Editing a minibinder against phosphopantetheine adenylyltransferase

The target is phosphopantetheine adenylyltransferase from Eubacteriales.

Target sequence: MTTYVCPGSYDPVTSGHVDIIKRAMAHCDKLIIAVGDNSLKNSFFTLDEKIMFLKKVFKEYDKIEIESFTGLTVDFAEQKNASALVRGLRAVSDFEYEFQMAMLNKKLKPHVETIFMMANPDHSYISSGAVREFLKNNADITGLVPESIRQDMIALSNKKLMKNQE

Starting binder sequence: SDDELELILIIKNKDGSESVFVYTYDMKTGELKFESSTVDDEKFKNVTLKELWKLAFKYGAILIVRPPR

Structure prediction before any mutation:
Amino acid sequence: MTTYVCPGSYDPVTSGHVDIIKRAMAHCDKLIIAVGDNSLKNSFFTLDEKIMFLKKVFKEYDKIEIESFTGLTVDFAEQKNASALVRGLRAVSDFEYEFQMAMLNKKLKPHVETIFMMANPDHSYISSGAVREFLKNNADITGLVPESIRQDMIALSNKKLMKNQE
Amino acid sequence: SDDELELILIIKNKDGSESVFVYTYDMKTGELKFESSTVDDEKFKNVTLKELWKLAFKYGAILIVRPPR
Repeated sequence: MTTYVCPGSYDPVTSGHVDIIKRAMAHCDKLIIAVGDNSLKNSFFTLDEKIMFLKKVFKEYDKIEIESFTGLTVDFAEQKNASALVRGLRAVSDFEYEFQMAMLNKKLKPHVETIFMMANPDHSYISSGAVREFLKNNADITGLVPESIRQDMIALSNKKLMKNQE
Repeated sequence: SDDELELILIIKNKDGSESVFVYTYDMKTGELKFESSTVDDEKFKNVTLKELWKLAFKYGAILIVRPPR
């Protein structure tokens, strides 16, 4: 049984994330989408909201599990008996940092591989930060997030922005 | 060795087959050594790490980083 872990903040999940996760599923028996829960950082969406979006996107995929985690991604991967961490990369400029992290992870937990999946060129410009910026400015996010959650995401974002004005 | 990594580049071809290229990376020197592949393609053989990553992005590839056996 081969288990992969796809860690990230998923604040929110994007079409780029979904592409990477779907490609990773072809290479494992179980895939855990690991949502980072860092209490020191303010995310735009709550942990429960991020998980709700992921569950809606992946509800028809039996091999997908969604969990939150704290601490080092390699520790979580080892706890789940995962053979690999999957990292989606959008641009060549990311590789030096990500490769250094892979070398460090190899030293810390040598049984856990790092698998890099390069983003499709059509998704290379999509980031959660870009989606959040578009939401805050009421810009069109069509194509940036899965269609199944787009309207729910817009509605939830608007509710949050109205509360912040108060 | 503790100072070496195995890098495996996997490119999914349009016919559904995979082209696989295997390298050893020396963490001390930064040198990348071509080891083997499932296809003979010269543009993948004498590459630096940065060139390998550019090829990986060009083909939307998978790159696996693991210790050598």

All structures and outcomes described here are computed predictions, and none comes from an experiment.

1. The binder edit A61->L lowers predicted affinity. In the starting design, loop residue A61 makes a backbone-to-backbone hydrogen bond with target M118. Leucine loses this bond and only grazes target F116, M117 and M118. The backbone hydrogen bond from binder G60 to target R23 also goes, as does the contact of binder K50 with target F95. The larger side chain probably shifts the loop out of bonding position. The starting design remains the parent, the best design so far and the base for the next mutant.

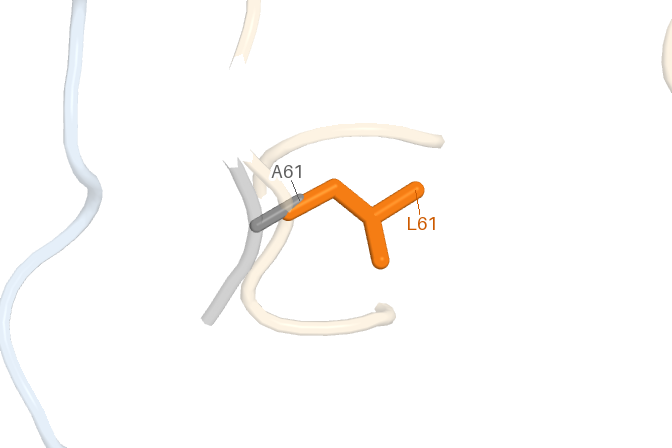
Close-up of A61->L, with the old side chain gray and the new one orange; target residues, blue in other close-ups, are too distant to be drawn. Only one of the repeated predictions is pictured each time, with dashes for its possible hydrogen bonds; the text goes by what most predictions agree on, which may be fewer bonds.

2. With L5->I + E18->D + K54->Q, predicted affinity stays about level. Binder I5 still rests against target F99 and K106 but no longer against M103. Binder D18 gives up a faint contact with target H27, and binder Q54 only brushes target V92, where lysine sat firmly. These contacts seem dispensable, although effects within the set could cancel. The parent is unchanged.

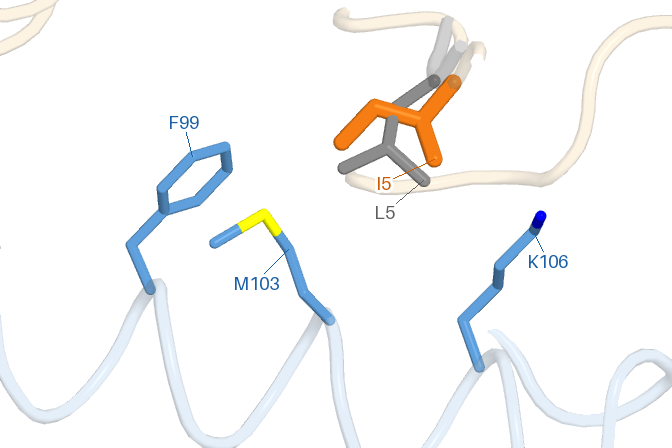
The L5->I edit beside target F99, M103 and K106.

3. For M27->L + L63->T + R66->H, predicted affinity falls sharply. Binder position 27 keeps its contact with target M103. The other two edits lie in the binder's fourth strand, which pairs with a target strand. Binder L63 hydrogen-bonds to the backbone of target F116 and lies against M118, whereas threonine does neither and meets target I115. Binder H66 trades a salt bridge with target E113 for contact with K106, and binder L7, W53 and V65 all leave target F99. The new partners suggest a displaced strand, though no single edit can be blamed.

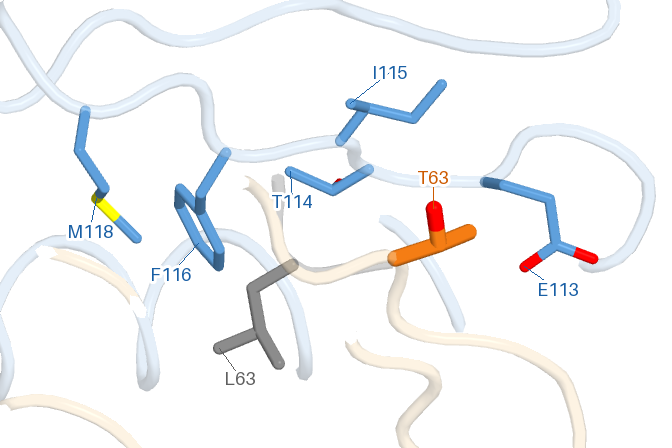
The L63->T edit with target E113, T114, I115, F116 and M118.

4. The mutant A61->I + V65->L has lower predicted affinity than the parent. Binder L65 preserves valine's contacts with target F99 and F116 and its backbone bond to T114. Binder I61, like the leucine before it, loses the backbone bond to target M118. Binder L5 and W53 lose target F99, while binder M27 gains target K107 and binder L63 gains target F116. The repeated loss at position 61 suggests that this loop needs a small residue, but V65->L may also contribute.

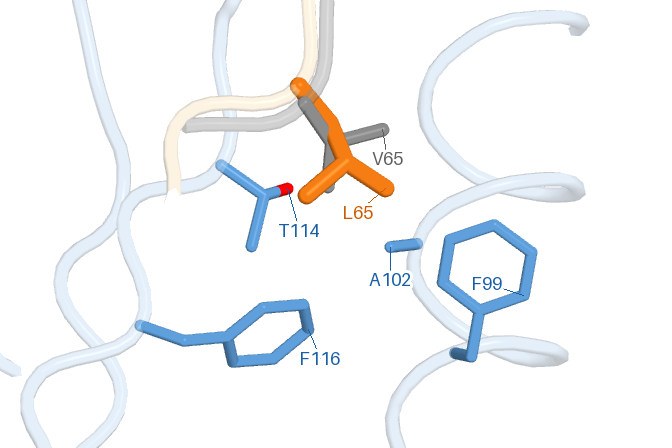
The V65->L edit among target F99, A102, T114 and F116.

5. W53->V raises predicted affinity. From the binder's helix, tryptophan reaches target L89, F95, F99, F116 and M118, while valine touches only V92 and F95. Binder L7, K50 and K54 lose contacts too, but binder L63 now settles against target F95 and F116. One reading is that the bulky indole crowds this hydrophobic patch, and a smaller nonpolar group lets the strand's leucine fit in. A residue with many contacts is not necessarily a good fit. This mutant becomes the parent.

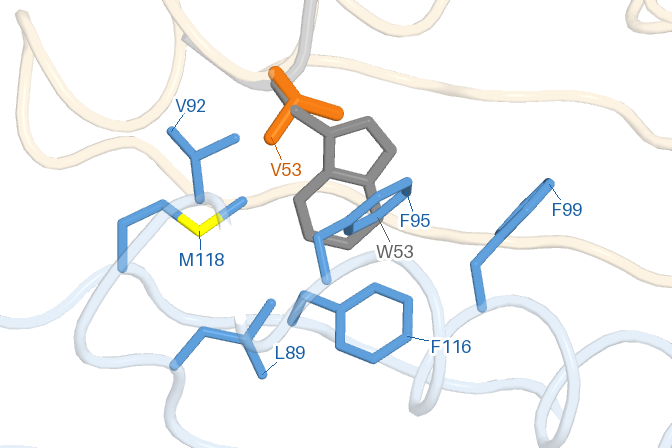
The W53->V edit with target L89, V92, F95, F99, F116 and M118.

6. After F57->W, predicted affinity falls steeply. Binder F57, also on the helix, nestles among target L89, R90, A91, V92 and M118. Tryptophan keeps all these neighbours and adds target S124, so the contacts do not explain the loss. The site may fit a single ring and accept the wider indole only with strain. Phenylalanine stays.

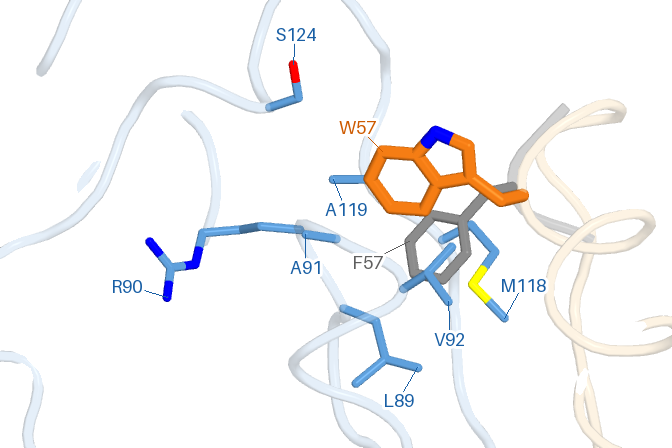
The F57->W edit with target residues including L89, R90, A91, V92, M118 and S124.

7. L63->V + I64->W + V65->N brings a large fall in predicted affinity. The binder strand keeps its backbone bonds to target F116 and T114. However, binder V63 no longer reaches target F95, and binder N65 leaves target F99 and F116 to lie against T114. Binder W64 stays on target I115 and adds a hydrogen bond to E113. Elsewhere, binder L7 regains target F99 and binder D2 loses its bond to target K106. Strand pairing appears insufficient without the nonpolar contacts beside it.

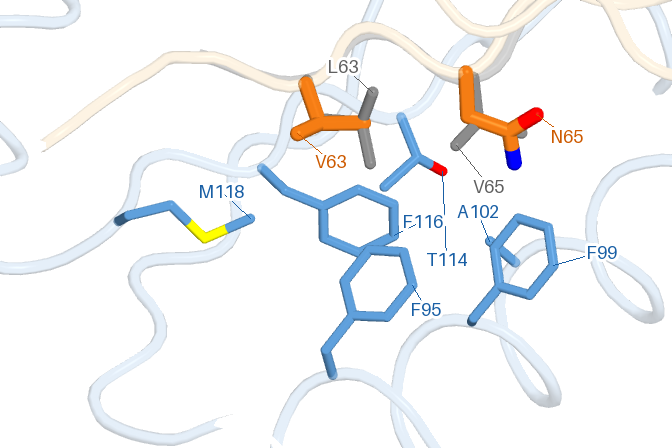
The L63->V and V65->N edits with target F95, F99, A102, T114, F116 and M118.

8. With D2->N + R66->Y + P67->Y, predicted affinity falls. Binder N2 loses the backbone hydrogen bond to target K106. Binder Y66 still touches target E113 but, being uncharged, cannot form the salt bridge. Binder Y67 keeps proline's contact with target K106, adds V112 and E113, and makes hydrogen bonds to target A102 and E113. These additions may fail to repay the lost interactions, though the edits are not tested separately.

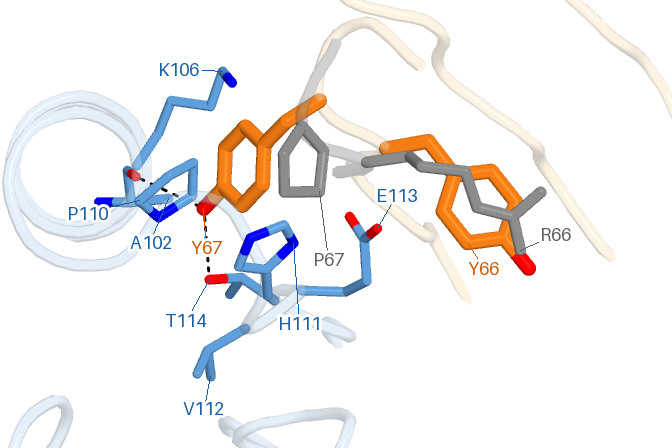
The R66->Y and P67->Y edits with target residues including A102, K106, V112 and E113.

9. The combination F57->V + G60->F + V65->H sends predicted affinity far below the parent's. The mutant cannot be placed reliably on the target, so its contacts are unknown. In the parent, binder F57 fills the site around target L89 and V92, the binder backbone at G60 bonds to target R23, and binder V65 meets target F99 and F116. Disturbing all three places may leave too little to anchor the binder.

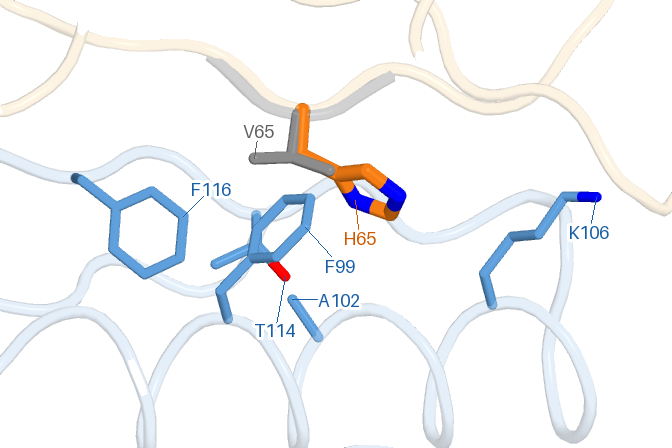
The V65->H edit with target F99, A102, K106, T114 and F116.

10. For T48->N + G60->N + I64->V, predicted affinity rises. Binder loop position 48 has no lasting target contact before or after. Binder N60 keeps the backbone hydrogen bond to target R23, and binder V64 lies against target I115 as isoleucine did. The contacts therefore do not explain the gain. All three edits pass into the new parent, joining V53.

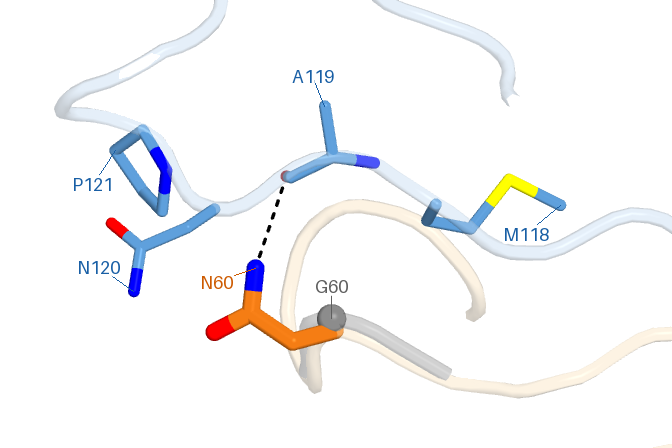
The G60->N edit near target M118, A119, N120 and P121.

11. V65->N on its own makes predicted affinity fall sharply. The backbone bond to target T114 survives, but the side chain's contacts with target F99 and F116 disappear. Valine is nonpolar and well suited to a strand, whereas asparagine's amide needs hydrogen-bond partners that phenyl rings supply poorly. This mismatch is the likely cause, and it could account for much of the loss in mutant 7.

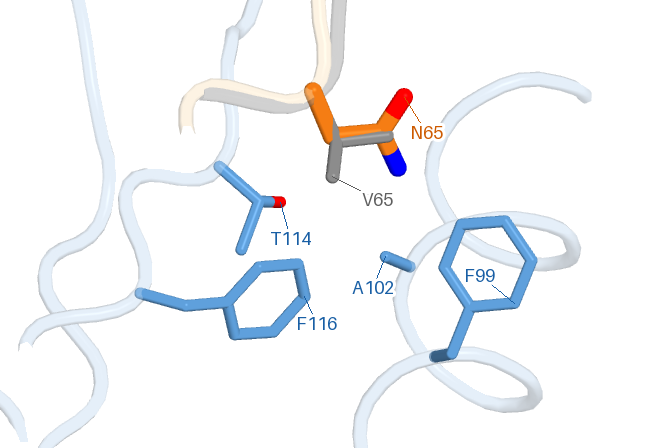
The V65->N edit beside target F99, A102, T114 and F116.

12. Under E4->L + P67->A, predicted affinity rises. Binder E4, in the first strand, only skims target K106, whereas L4 forms a hydrogen bond to it through the binder's backbone. Binder A67 touches the same lysine, as proline did. The new bond may help, but leucine's side chain does not make it, and either edit could allow the backbone to adjust. Both are carried into the new parent.

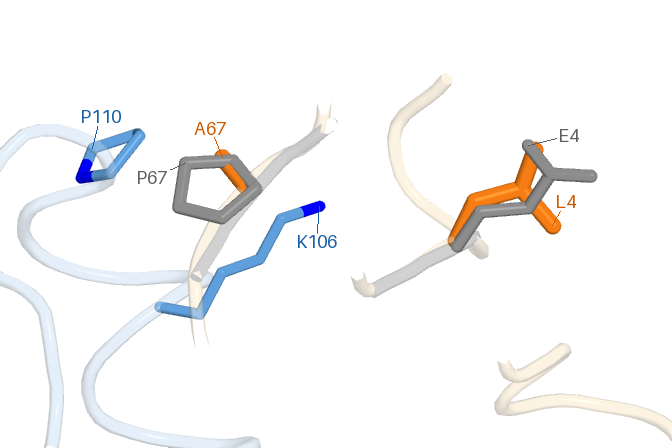
The E4->L and P67->A edits with target K106 and P110.

13. L7->I + E18->R + N60->Q leaves predicted affinity essentially unchanged. Binder I7 sits more firmly against target F99, and binder R18 loses a marginal contact with target H27. In this parent, binder N60 hydrogen-bonds to target R23 and to the backbone of A119; glutamine exchanges both bonds for contact with target N120. Either these changes matter little or they offset one another. The parent is retained.

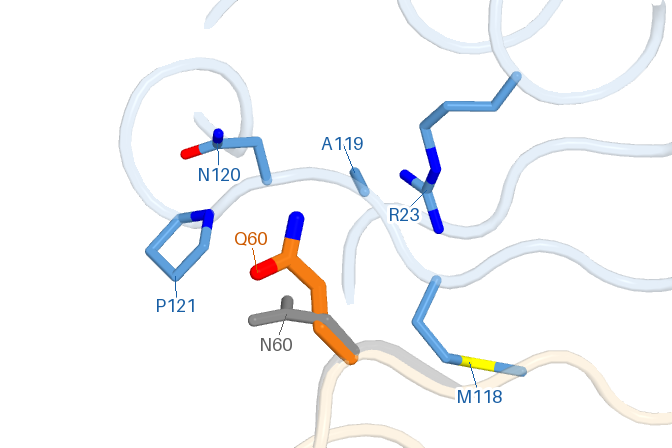
The N60->Q edit with target R23, M118, A119, N120 and P121.

14. In the mutant L63->V + R66->V, predicted affinity falls a long way. Binder V63 keeps the backbone bond to target F116 and the contact with M118, but its shorter side chain no longer rests on target F95 or F116. Binder V66 touches target E113 without a salt bridge. Binder D2 and A67 also lose their hold on target K106. Both reduced nonpolar contact and the missing charge pair are plausible causes, and their shares cannot be separated.

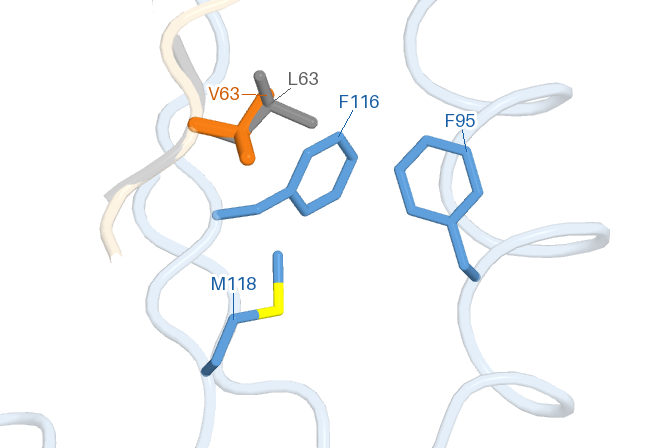
The L63->V edit beside target F95, F116 and M118.

15. D2->S + L49->F + A67->N lowers predicted affinity. The binder backbone at S2 still bonds to target K106 but no longer to K107. On the helix, binder F49 meets target F95 and F99, just as leucine did. Binder N67 stays against target K106 and adds a hydrogen bond to the backbone of P110. The lost bond or crowding among the aromatic rings could be responsible, but the contacts do not settle it.

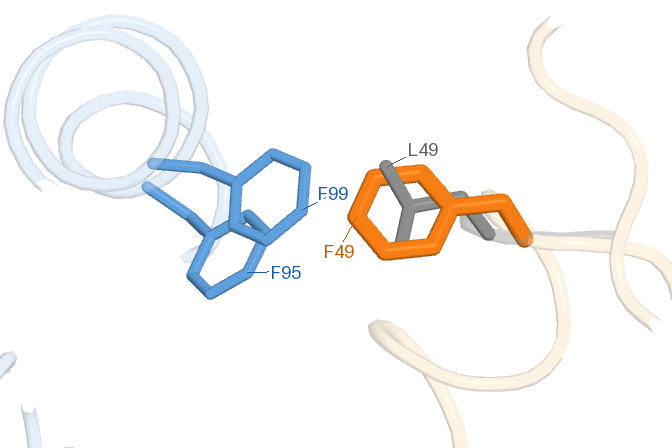
The L49->F edit with target F95 and F99.

16. With Y25->L, predicted affinity falls. This residue in the binder's second strand touches target F99 as either tyrosine or leucine, and binder L5 even gains contact with target M103. The contacts alone give no reason for the loss. Perhaps an aromatic ring suits target F99 better, or supports the binder's own fold. Tyrosine is kept.

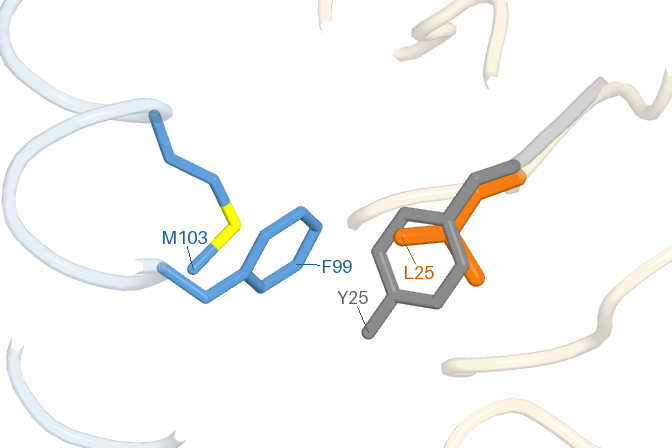
The Y25->L edit next to target F99 and M103.

The best design overall is mutant 12, which carries E4->L + T48->N + W53->V + G60->N + I64->V + P67->A. Its predicted affinity is far above that of the starting design, and its interface is modelled with confidence.

Final binder sequence: SDDLLELILIIKNKDGSESVFVYTYDMKTGELKFESSTVDDEKFKNVNLKELVKLAFKYNAILVVRAPR

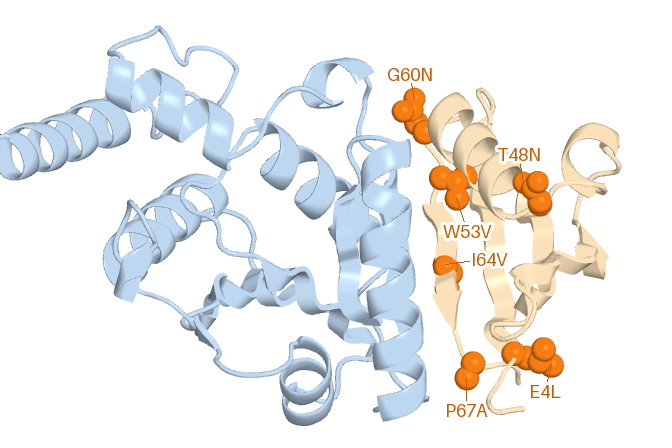
The whole final complex, with the target pale blue, the binder pale orange and the side chains that differ from the start as orange spheres.

Against this target, the predictions favor a binder that pairs its backbone with a target strand, joining binder A61, L63 and V65 to target M118, F116 and T114. Along this stretch of the binder they favor a small alanine at 61, leucine at 63 to reach the target's aromatic rings, and nonpolar valine at 65. Arginine at 66 supplies a salt bridge to target E113. Every mutant replacing L63 or R66 loses predicted affinity, although neither is changed alone.

Beside the strand, the target's hydrophobic surface appears to reward fit more than bulk. The favored binder has compact V53 against target V92 and F95, phenylalanine at 57 against target L89 through V92, and tyrosine at 25 against target F99. It also retains leucine at 49, and backbone hydrogen bonds to target R23, K106 and K107. The binder changes to avoid, on these predictions, are tryptophan at 53 or 57, a bulky residue at 61, leucine at 25 and a polar residue at 65, and probably also a shorter side chain at 63 or loss of the positive charge at 66.